# Reading a nanobody interface on GrlR

The surface in question is a patch of neighboring strands and adjoining loops on GrlR, a negative regulator of type III secretion, here from Propionispira. The binder that covers it is a nanobody, whose three variable loops are called CDR1, CDR2 and CDR3. Every structure here is a computer model, and every verdict on binding is a prediction drawn from the modeled interface, with nothing measured.

Target sequence: MEKSLWSVDFHSHDLSFGSGIVAFIENTVVGGDLSFYYVGTYSEKNDELSATVTITQFSPGISVFGQLKECTVIITGKRENSKISFSGYVDQHPELEVVAYMEKLTNI

Starting nanobody: DVQLQESGGGLVQAGGSLRLSCAASGSIDDFNVMGWWRQAPGKEREFVARITKGGDIDLADSVKGRFTISIDSAENTLALQMNRLKPEDTAVYYCFAFRFRRYWGQGTQVTVSS

Structure prediction before any mutation:
């Protein structure tokens, strides 16, 4: 996947919530929003992305993860041109679903 | 839509062994993650083991050295070999798979008598 910067909109069944920025750099994915930063790895095959991302709180705020300050999310995404749809679950809490929509902002 | 079917549960004496199997209606090699979770009476569901598409394996500390997880692509099944079973291993064991959606089996009862 090309080095690039993307917007991300997070959705949960219980809450509609915020957006952030994500960068893909080689095999690494990094990003953040107002309250959390993201660090993980990803791979791509045939427009399907797989990622394992650790999400860590760095400032007070409300998130889809409630009281969790740090969690790992297991994610599968599908890319269609400049858009990616992600769905996943929290590693230790598979009842907690994460859905995200991403749009490409620029190449790096 | 994918369906998962567990088999191989039953009653066993402490120190014994059981092998659980999970058959998938779709190709088992397409899932990013497959694994086993268990739920004992009066407790929350807990992680047991998982295997990723890349072959990475993770096991709960409580089962390391006793349980082995594997995929048989030819039979299109996920397996959990459970050795040196203890009464605290008594639970309903659920097959789990993930690709875009979470898929759960119906569960199979494992009972370990002391």
């Amino acid at each position: 996947m090309e080095k690039s910067l993307w917007s991300v909109d997070f959705h949960s069944h219980d809450l509609s919530f915020g957006s952030g920025i994500v960068a893909f750099i080689e095999n690494t994915v990094v990003g953040g929003d107002l309250s959390f930063y993201y660090v993980g790895t990803y791979s791509e095959k045939n427009d399907e992305l797989s990622a394992t991302v650790t999400i860590t709180q760095f400032s007070p705020g409300i998130s889809v993860f409630g009281q969790l300050k740090e969690c790992t999310v297991i994610i599968t995404g599908k890319r269609e041109n400049s858009k990616i749809s992600f769905s996943g679950y929290v590693d230790q809490h598979p009842e907690l679903e994460v859905v995200a929509y991403m749009e490409k902002l620029t190449n790096i | 839509d994918v369906q998962l079917q567990e088999s191989g549960g039953g009653l066993v004496q402490a120190g014994g062994s059981l092998r659980l199997s999970c058959a998938a209606s779709g190709s088992i090699d397409d899932f990013n993650v497959m694994g086993w979770w268990r739920q004992a009476p009066g407790k929350e569901r807990e992680f047991v083991a998982r295997i990723t598409k890349g072959g990475d394996i993770d096991l709960a500390d409580s089962v390391k050295g006793r349980f082995t997880i594997s995929i048989d692509s030819a039979e299109n099944t996920l397996a959990l070999q459970m050795n040196r079973l203890k009464p605290e291993d008594t639970a309903v064991y659920y097959c789990f798979a993930f690709r875009f959606r979470r898929y759960w089996g119906q569960g199979t009862q494992v009972t370990v008598s002391s």

Residues are numbered sequentially along each chain, with no antibody numbering scheme. Each step mutates the best design so far and is judged against it.

## Step 1: R99K

R99K swaps one positive side chain for another in CDR3. The starting design has no reliable pose, so we cannot say what R99 touches. If we make this mutation, does predicted binding suffer?

Result: Yes, it suffers. The variant has no reliable pose either, so contacts cannot explain the loss. We keep arginine.

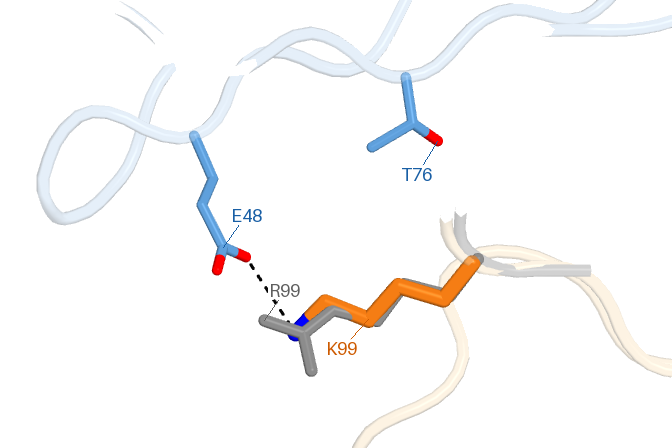
R99K near target E48 and T76, with the old side chain gray, the new one orange and the target's residues blue. Here and below, any dashes link polar atoms that lie close in one sampled model; the discussion ignores those that don't recur across predictions.

## Step 2: V33I

V33I adds one carbon to a CDR1 side chain whose partners are likewise unknown. True or false: this changes predicted binding very little.

Result: False, it deteriorates. The model still cannot place the binder with confidence and offers no structural reason. Valine stays.

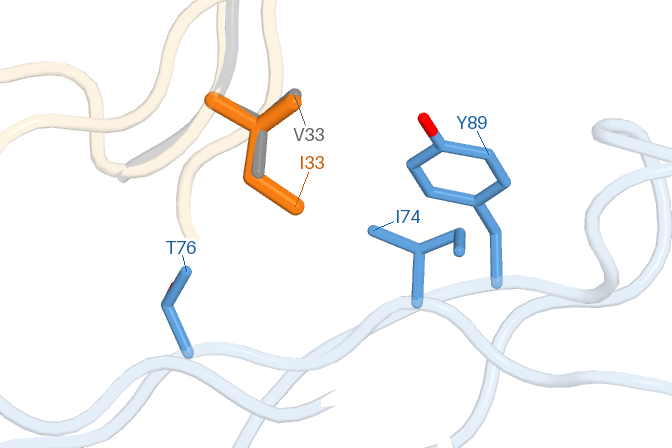
V33I with target I74, T76 and Y89.

## Step 3: R102K

R102, in CDR3, also has no contacts we can trust. Is the R102K variant predicted to be a stronger binder than the starting design?

Result: Yes, stronger, and we carry K102 forward. A credible pose now appears, in which the lysine forms a salt bridge with target E97, hydrogen bonds to the backbone of target P94 and rests against both. Its compact charged tip may fit between these partners better than arginine's broad one.

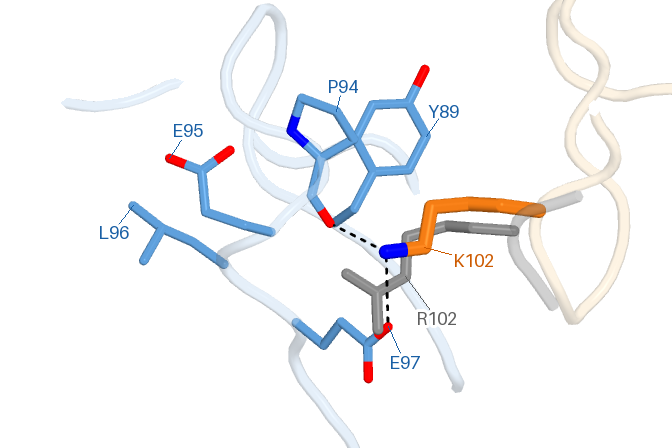
R102K with target P94, E95 and E97.

## Step 4: K53L/F100D

K53, in CDR2, hydrogen bonds to target S50. F100, in CDR3, lies against target E48, T76, G77 and K78, while its backbone hydrogen bonds to target T76 and S87. What do you predict K53L/F100D does to target engagement?

Result: Probably much weaker engagement, with no dependable pose. Leucine cannot make the side-chain hydrogen bond, and aspartate replaces a ring with a negative charge near target E48. Either could be responsible, and we keep neither.

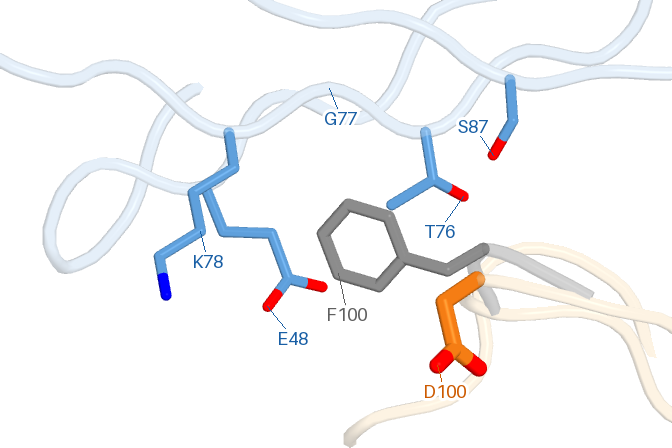
F100D with target E48, T76, G77 and K78.

## Step 5: V33I

Now that the design carries K102, we can see V33 touching target I74. Going by predicted binding, is V33I something we would regret ordering?

Result: Probably, because predicted binding gets much worse and the pose becomes uncertain. Isoleucine has now lost in two backgrounds, which suggests that this hydrophobic contact leaves little room for an extra carbon.

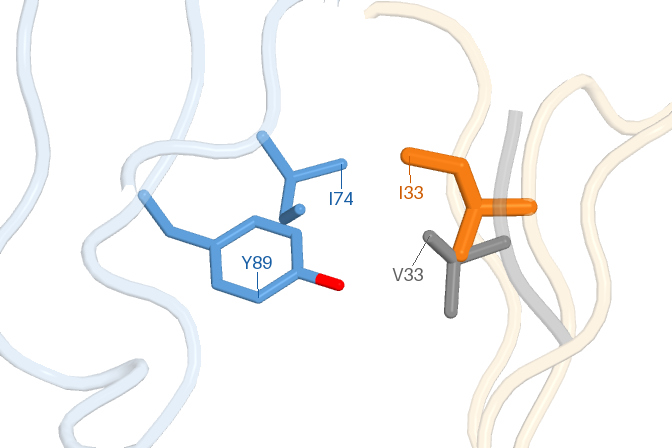
V33I with target I74 and Y89.

## Step 6: R99E

R99 leans on target E48 and forms a salt bridge with it. Does R99E give better predicted affinity than the best design so far?

Result: No, far poorer, and the model no longer settles on a pose. Reversing the charge likely turns attraction to target E48 into repulsion. R99 stays.

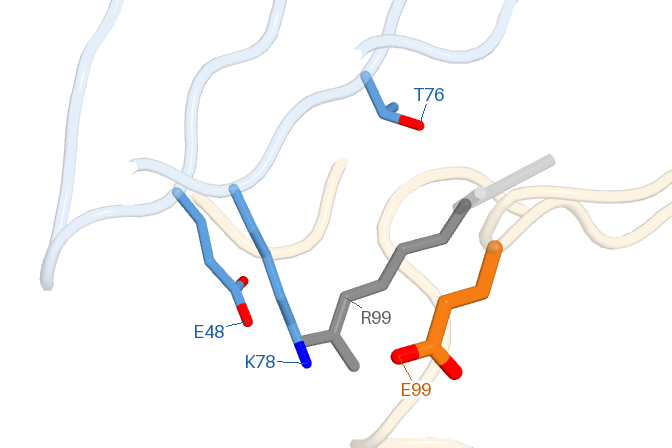
R99E with target E48, T76 and K78.

## Step 7: D58F/F96Y

D58, in CDR2, hydrogen bonds to target Q92 but sits near the like charge of target D91. F96, in CDR3, packs against target Y89. If we make D58F/F96Y, does predicted binding suffer?

Result: Yes, badly, and no trustworthy pose remains. Removing the like charge could help, but phenylalanine also gives up the hydrogen bond, and tyrosine adds a hydroxyl to a ring contact. We cannot separate these effects, and both mutations are dropped.

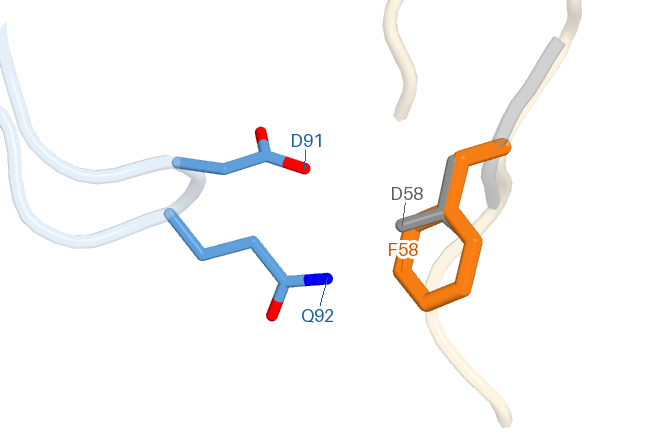
D58F with target D91 and Q92.

## Step 8: F100G

F100G removes the side chain that spans target E48, T76, G77 and K78. True or false: predicted binding changes very little.

Result: False, it deteriorates sharply, and the placement is unreliable. Glycine could in principle keep the backbone hydrogen bonds, but it offers no ring to pack and probably loosens the loop.

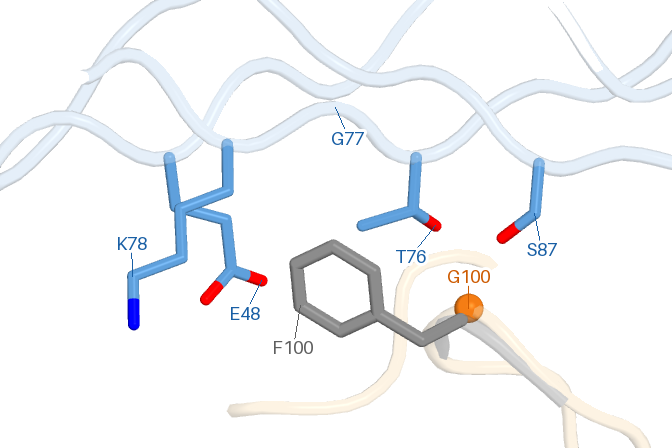
F100G with target E48, T76, G77 and K78.

## Step 9: F100E

The patch under F100 includes both an acid, target E48, and a base, target K78. Is the F100E variant predicted to bind more strongly than the best design so far?

Result: No, much more weakly, without a convincing pose. Any attraction to target K78 apparently fails to make up for losing the ring and bringing an acid near target E48.

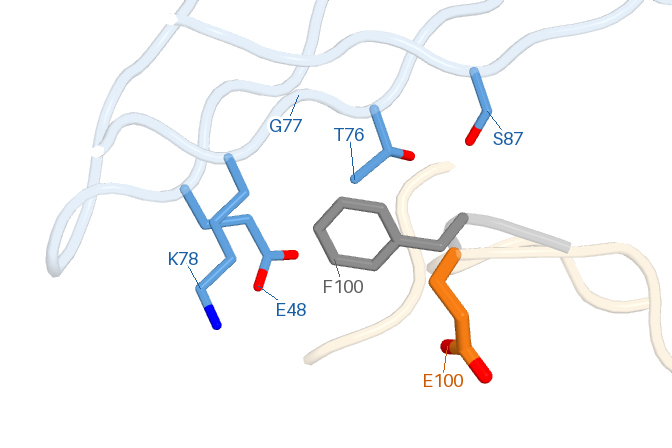
F100E with target E48, T76 and K78.

## Step 10: N32S

N32, in CDR1, touches target S50 and hydrogen bonds to the backbone of target I75. What do you predict N32S does to target engagement?

Result: Probably much stronger engagement, and S32 is carried forward. Serine keeps the bond to the I75 backbone and adds hydrogen bonds to target S50 and T76. The binder's F98 also gains contact with target S87. A small hydroxyl side chain seems to nestle among the target's own hydroxyls better than the larger amide does.

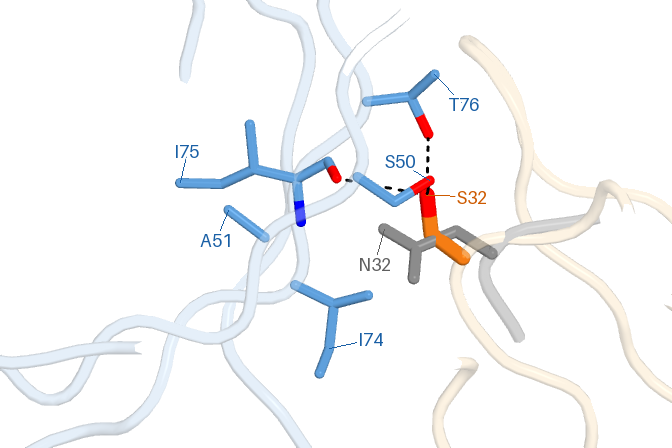
N32S with target S50, I75 and T76.

## Step 11: S32R/R99E

S32 hydrogen bonds to target S50, T76 and the I75 backbone, while R99 pairs with target E48. On predicted binding, would we regret ordering S32R/R99E?

Result: Probably, since it gets much worse and the pose is no longer credible. R99E was already costly alone, so this says little about S32R, although arginine may be too bulky there. Neither is kept.

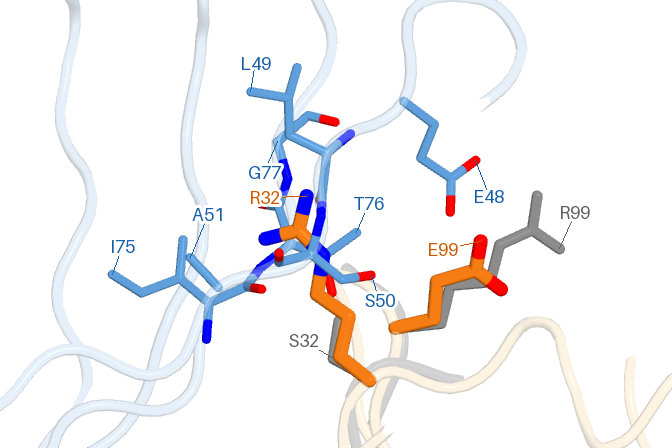
S32R/R99E with target E48, S50, I75 and T76.

## Step 12: K102R

K102 bridges to target E97, hydrogen bonds to the backbone of target P94 and packs against both. With S32 in place, does returning to arginine give better predicted affinity?

Result: No, far poorer, and the model loses confidence in the pose. Both residues are positive, so the preference for lysine likely reflects shape or hydrogen-bond geometry.

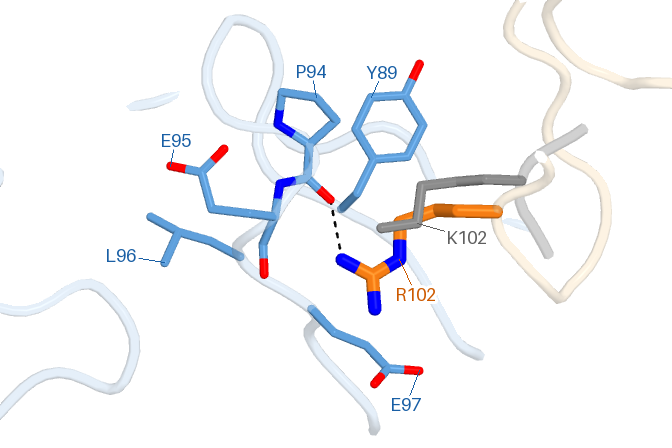
K102R with target P94, E95 and E97.

## Step 13: F100I

F100 still covers target E48, T76, G77 and K78, with a backbone hydrogen bond to T76. If we substitute another hydrophobic residue through F100I, does predicted binding suffer?

Result: Yes, greatly, and no clear pose emerges. Being hydrophobic is apparently not enough. A branched side chain probably cannot lie over target G77 as a flat ring can.

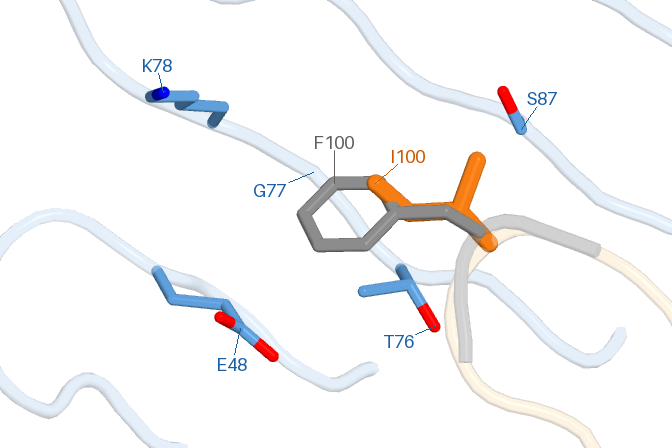
F100I with target E48, T76, G77 and K78.

## Step 14: F100Y

F100Y keeps the ring that lies on target E48, T76, G77 and K78, and adds a hydroxyl. True or false: predicted binding changes very little.

Result: False, it drops steeply. Y100 makes no consistent contact with the target. The hydroxyl may lack room or a partner at the original site, though the contacts do not establish this. F100 stays.

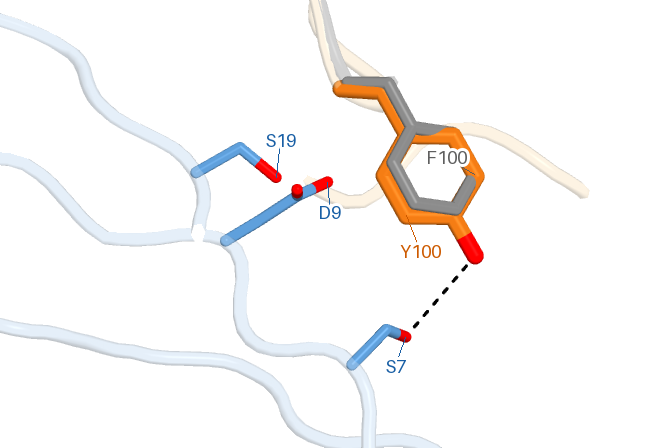
F100Y with target S7, D9 and S19.

## Step 15: R50K/K102R

The binder's R50, in CDR2, forms a salt bridge with target D91, and K102 holds target P94 and E97. Is R50K/K102R predicted to be a stronger binder than the best design so far?

Result: No, much weaker, so both are discarded. Both salt bridges survive, and R102 touches target Y89 and hydrogen bonds to the backbone of target P94 and E95. But the pose shifts: S32 loses its bond to the target I75 backbone, and V33 leaves target I74 and Y89. Local gains seem to come at the expense of CDR1. Since K102R is harmful alone, the effect of R50K remains unknown.

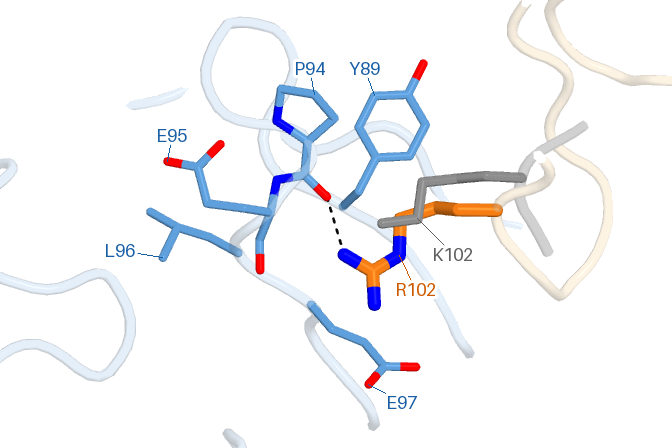
K102R with target Y89, P94, E95 and E97.

## Step 16: F96Y/R99A

F96 rests on target Y89, and R99 forms its salt bridge with target E48. What do you predict F96Y/R99A does to target engagement?

Result: Probably far weaker engagement, with the pose in doubt. Alanine cannot make the salt bridge, which is a plausible cause. F96Y may contribute too, but it has not been tested alone. We keep neither.

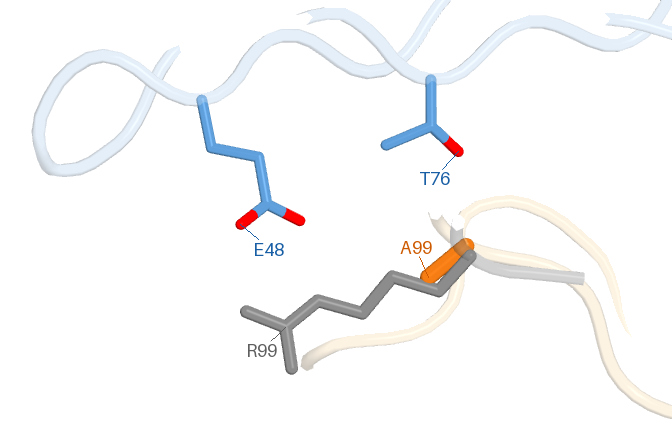
R99A with target E48 and T76.

## Step 17: D58E/F98W

D58 hydrogen bonds to target Q92, close to the negative target D91. F98, in CDR3, packs across target I74, I75, S87, G88 and Y89. On predicted binding, would we regret ordering D58E/F98W?

Result: No, it improves, and both are carried forward. W98 gives up target I74 and I75, keeps S87, G88 and Y89, reaches E97 and hydrogen bonds to the S87 backbone. E58 only grazes target Q92, and the binder's F96 gains contact with target P94. Tryptophan's ring NH and relief of repulsion from target D91 are both plausible benefits, but neither mutation can take the credit alone.

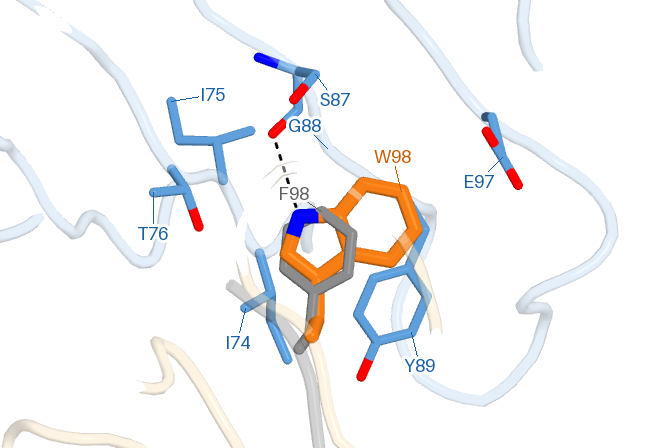
F98W with target S87, G88, Y89 and E97.

## Step 18: E58T/F100Y

E58 just brushes target Q92. F100 covers target E48, T76, G77 and K78, with backbone hydrogen bonds to T76 and S87. Does E58T/F100Y give better predicted affinity than the best design so far?

Result: No, far poorer, and the pose cannot be trusted. Given its earlier showing alone, F100Y is the likelier cause, and E58T cannot be judged separately. Both are dropped.

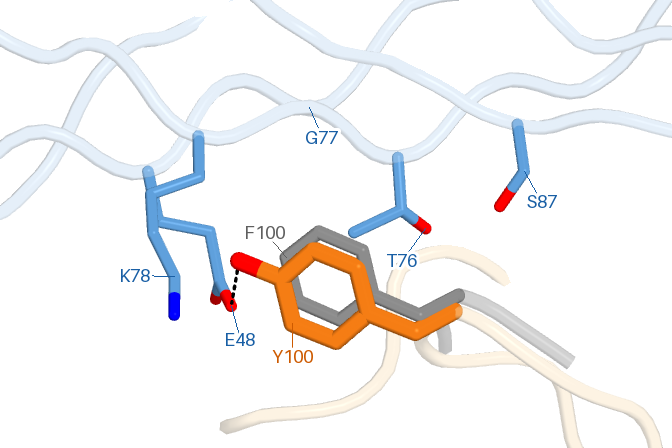
F100Y with target E48, T76, G77 and K78.

## Step 19: R99K

R99 remains paired with target E48. If we make R99K in this background, does predicted binding suffer?

Result: Yes, it suffers, though less than with the charge reversal. K99 keeps the salt bridge, so the contacts do not explain the loss. Arginine's reach and broader tip may suit the glutamate better, and we keep it.

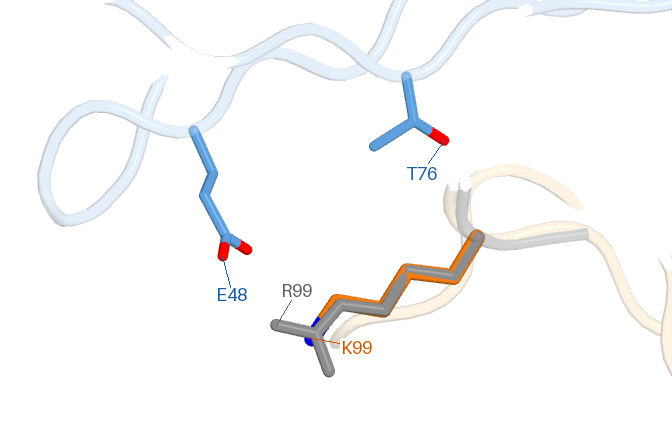
R99K with target E48 and T76.

## What this target wants from a binder

The best design overall comes from step 17 and carries N32S/D58E/F98W/R102K. It is predicted to bind far better than the start, and its interface is modeled with confidence.

Final nanobody: DVQLQESGGGLVQAGGSLRLSCAASGSIDDFSVMGWWRQAPGKEREFVARITKGGDIELADSVKGRFTISIDSAENTLALQMNRLKPEDTAVYYCFAWRFRKYWGQGTQVTVSS

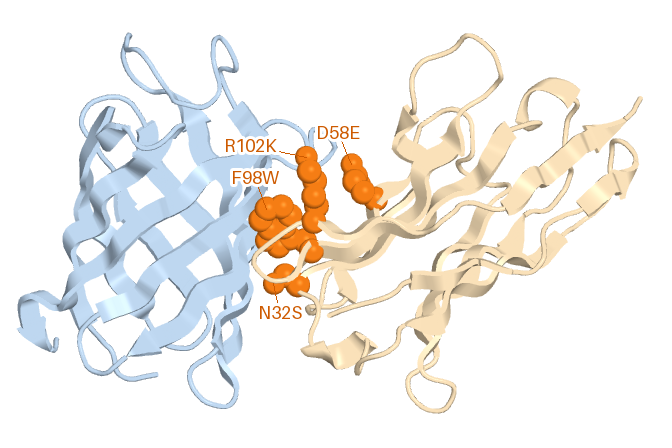
The final complex, with the target pale blue, the binder pale orange and the side chains that differ from the start as orange spheres.

The predictions favor a CDR3 that lays aromatic rings on the target: F100 over E48 and T76 to K78, W98 over S87 to Y89, and F96 against Y89 and P94. Phenylalanine at 100 beats every replacement tried, even tyrosine. W98 is supported only in combination with E58.

They also favor positive side chains facing the target's acids, specifically arginine at 99 for E48 and lysine at 102 for E97. In CDR1 they favor small residues: serine at 32 to hydrogen bond with target S50, T76 and the I75 backbone, and valine at 33 against target I74 and Y89.

In CDR2, R50 pairs with target D91 and K53 hydrogen bonds to target S50. From the framework, W37 touches target Q92 and P94, F47 touches Q92, and W104 touches P94. None of these binder residues is tested alone.

The predictions argue against an acid at 99 or 100, losing or enlarging the ring at 100, and isoleucine at 33. They also caution against treating lysine and arginine as interchangeable, since this surface prefers a different one at 99 than at 102.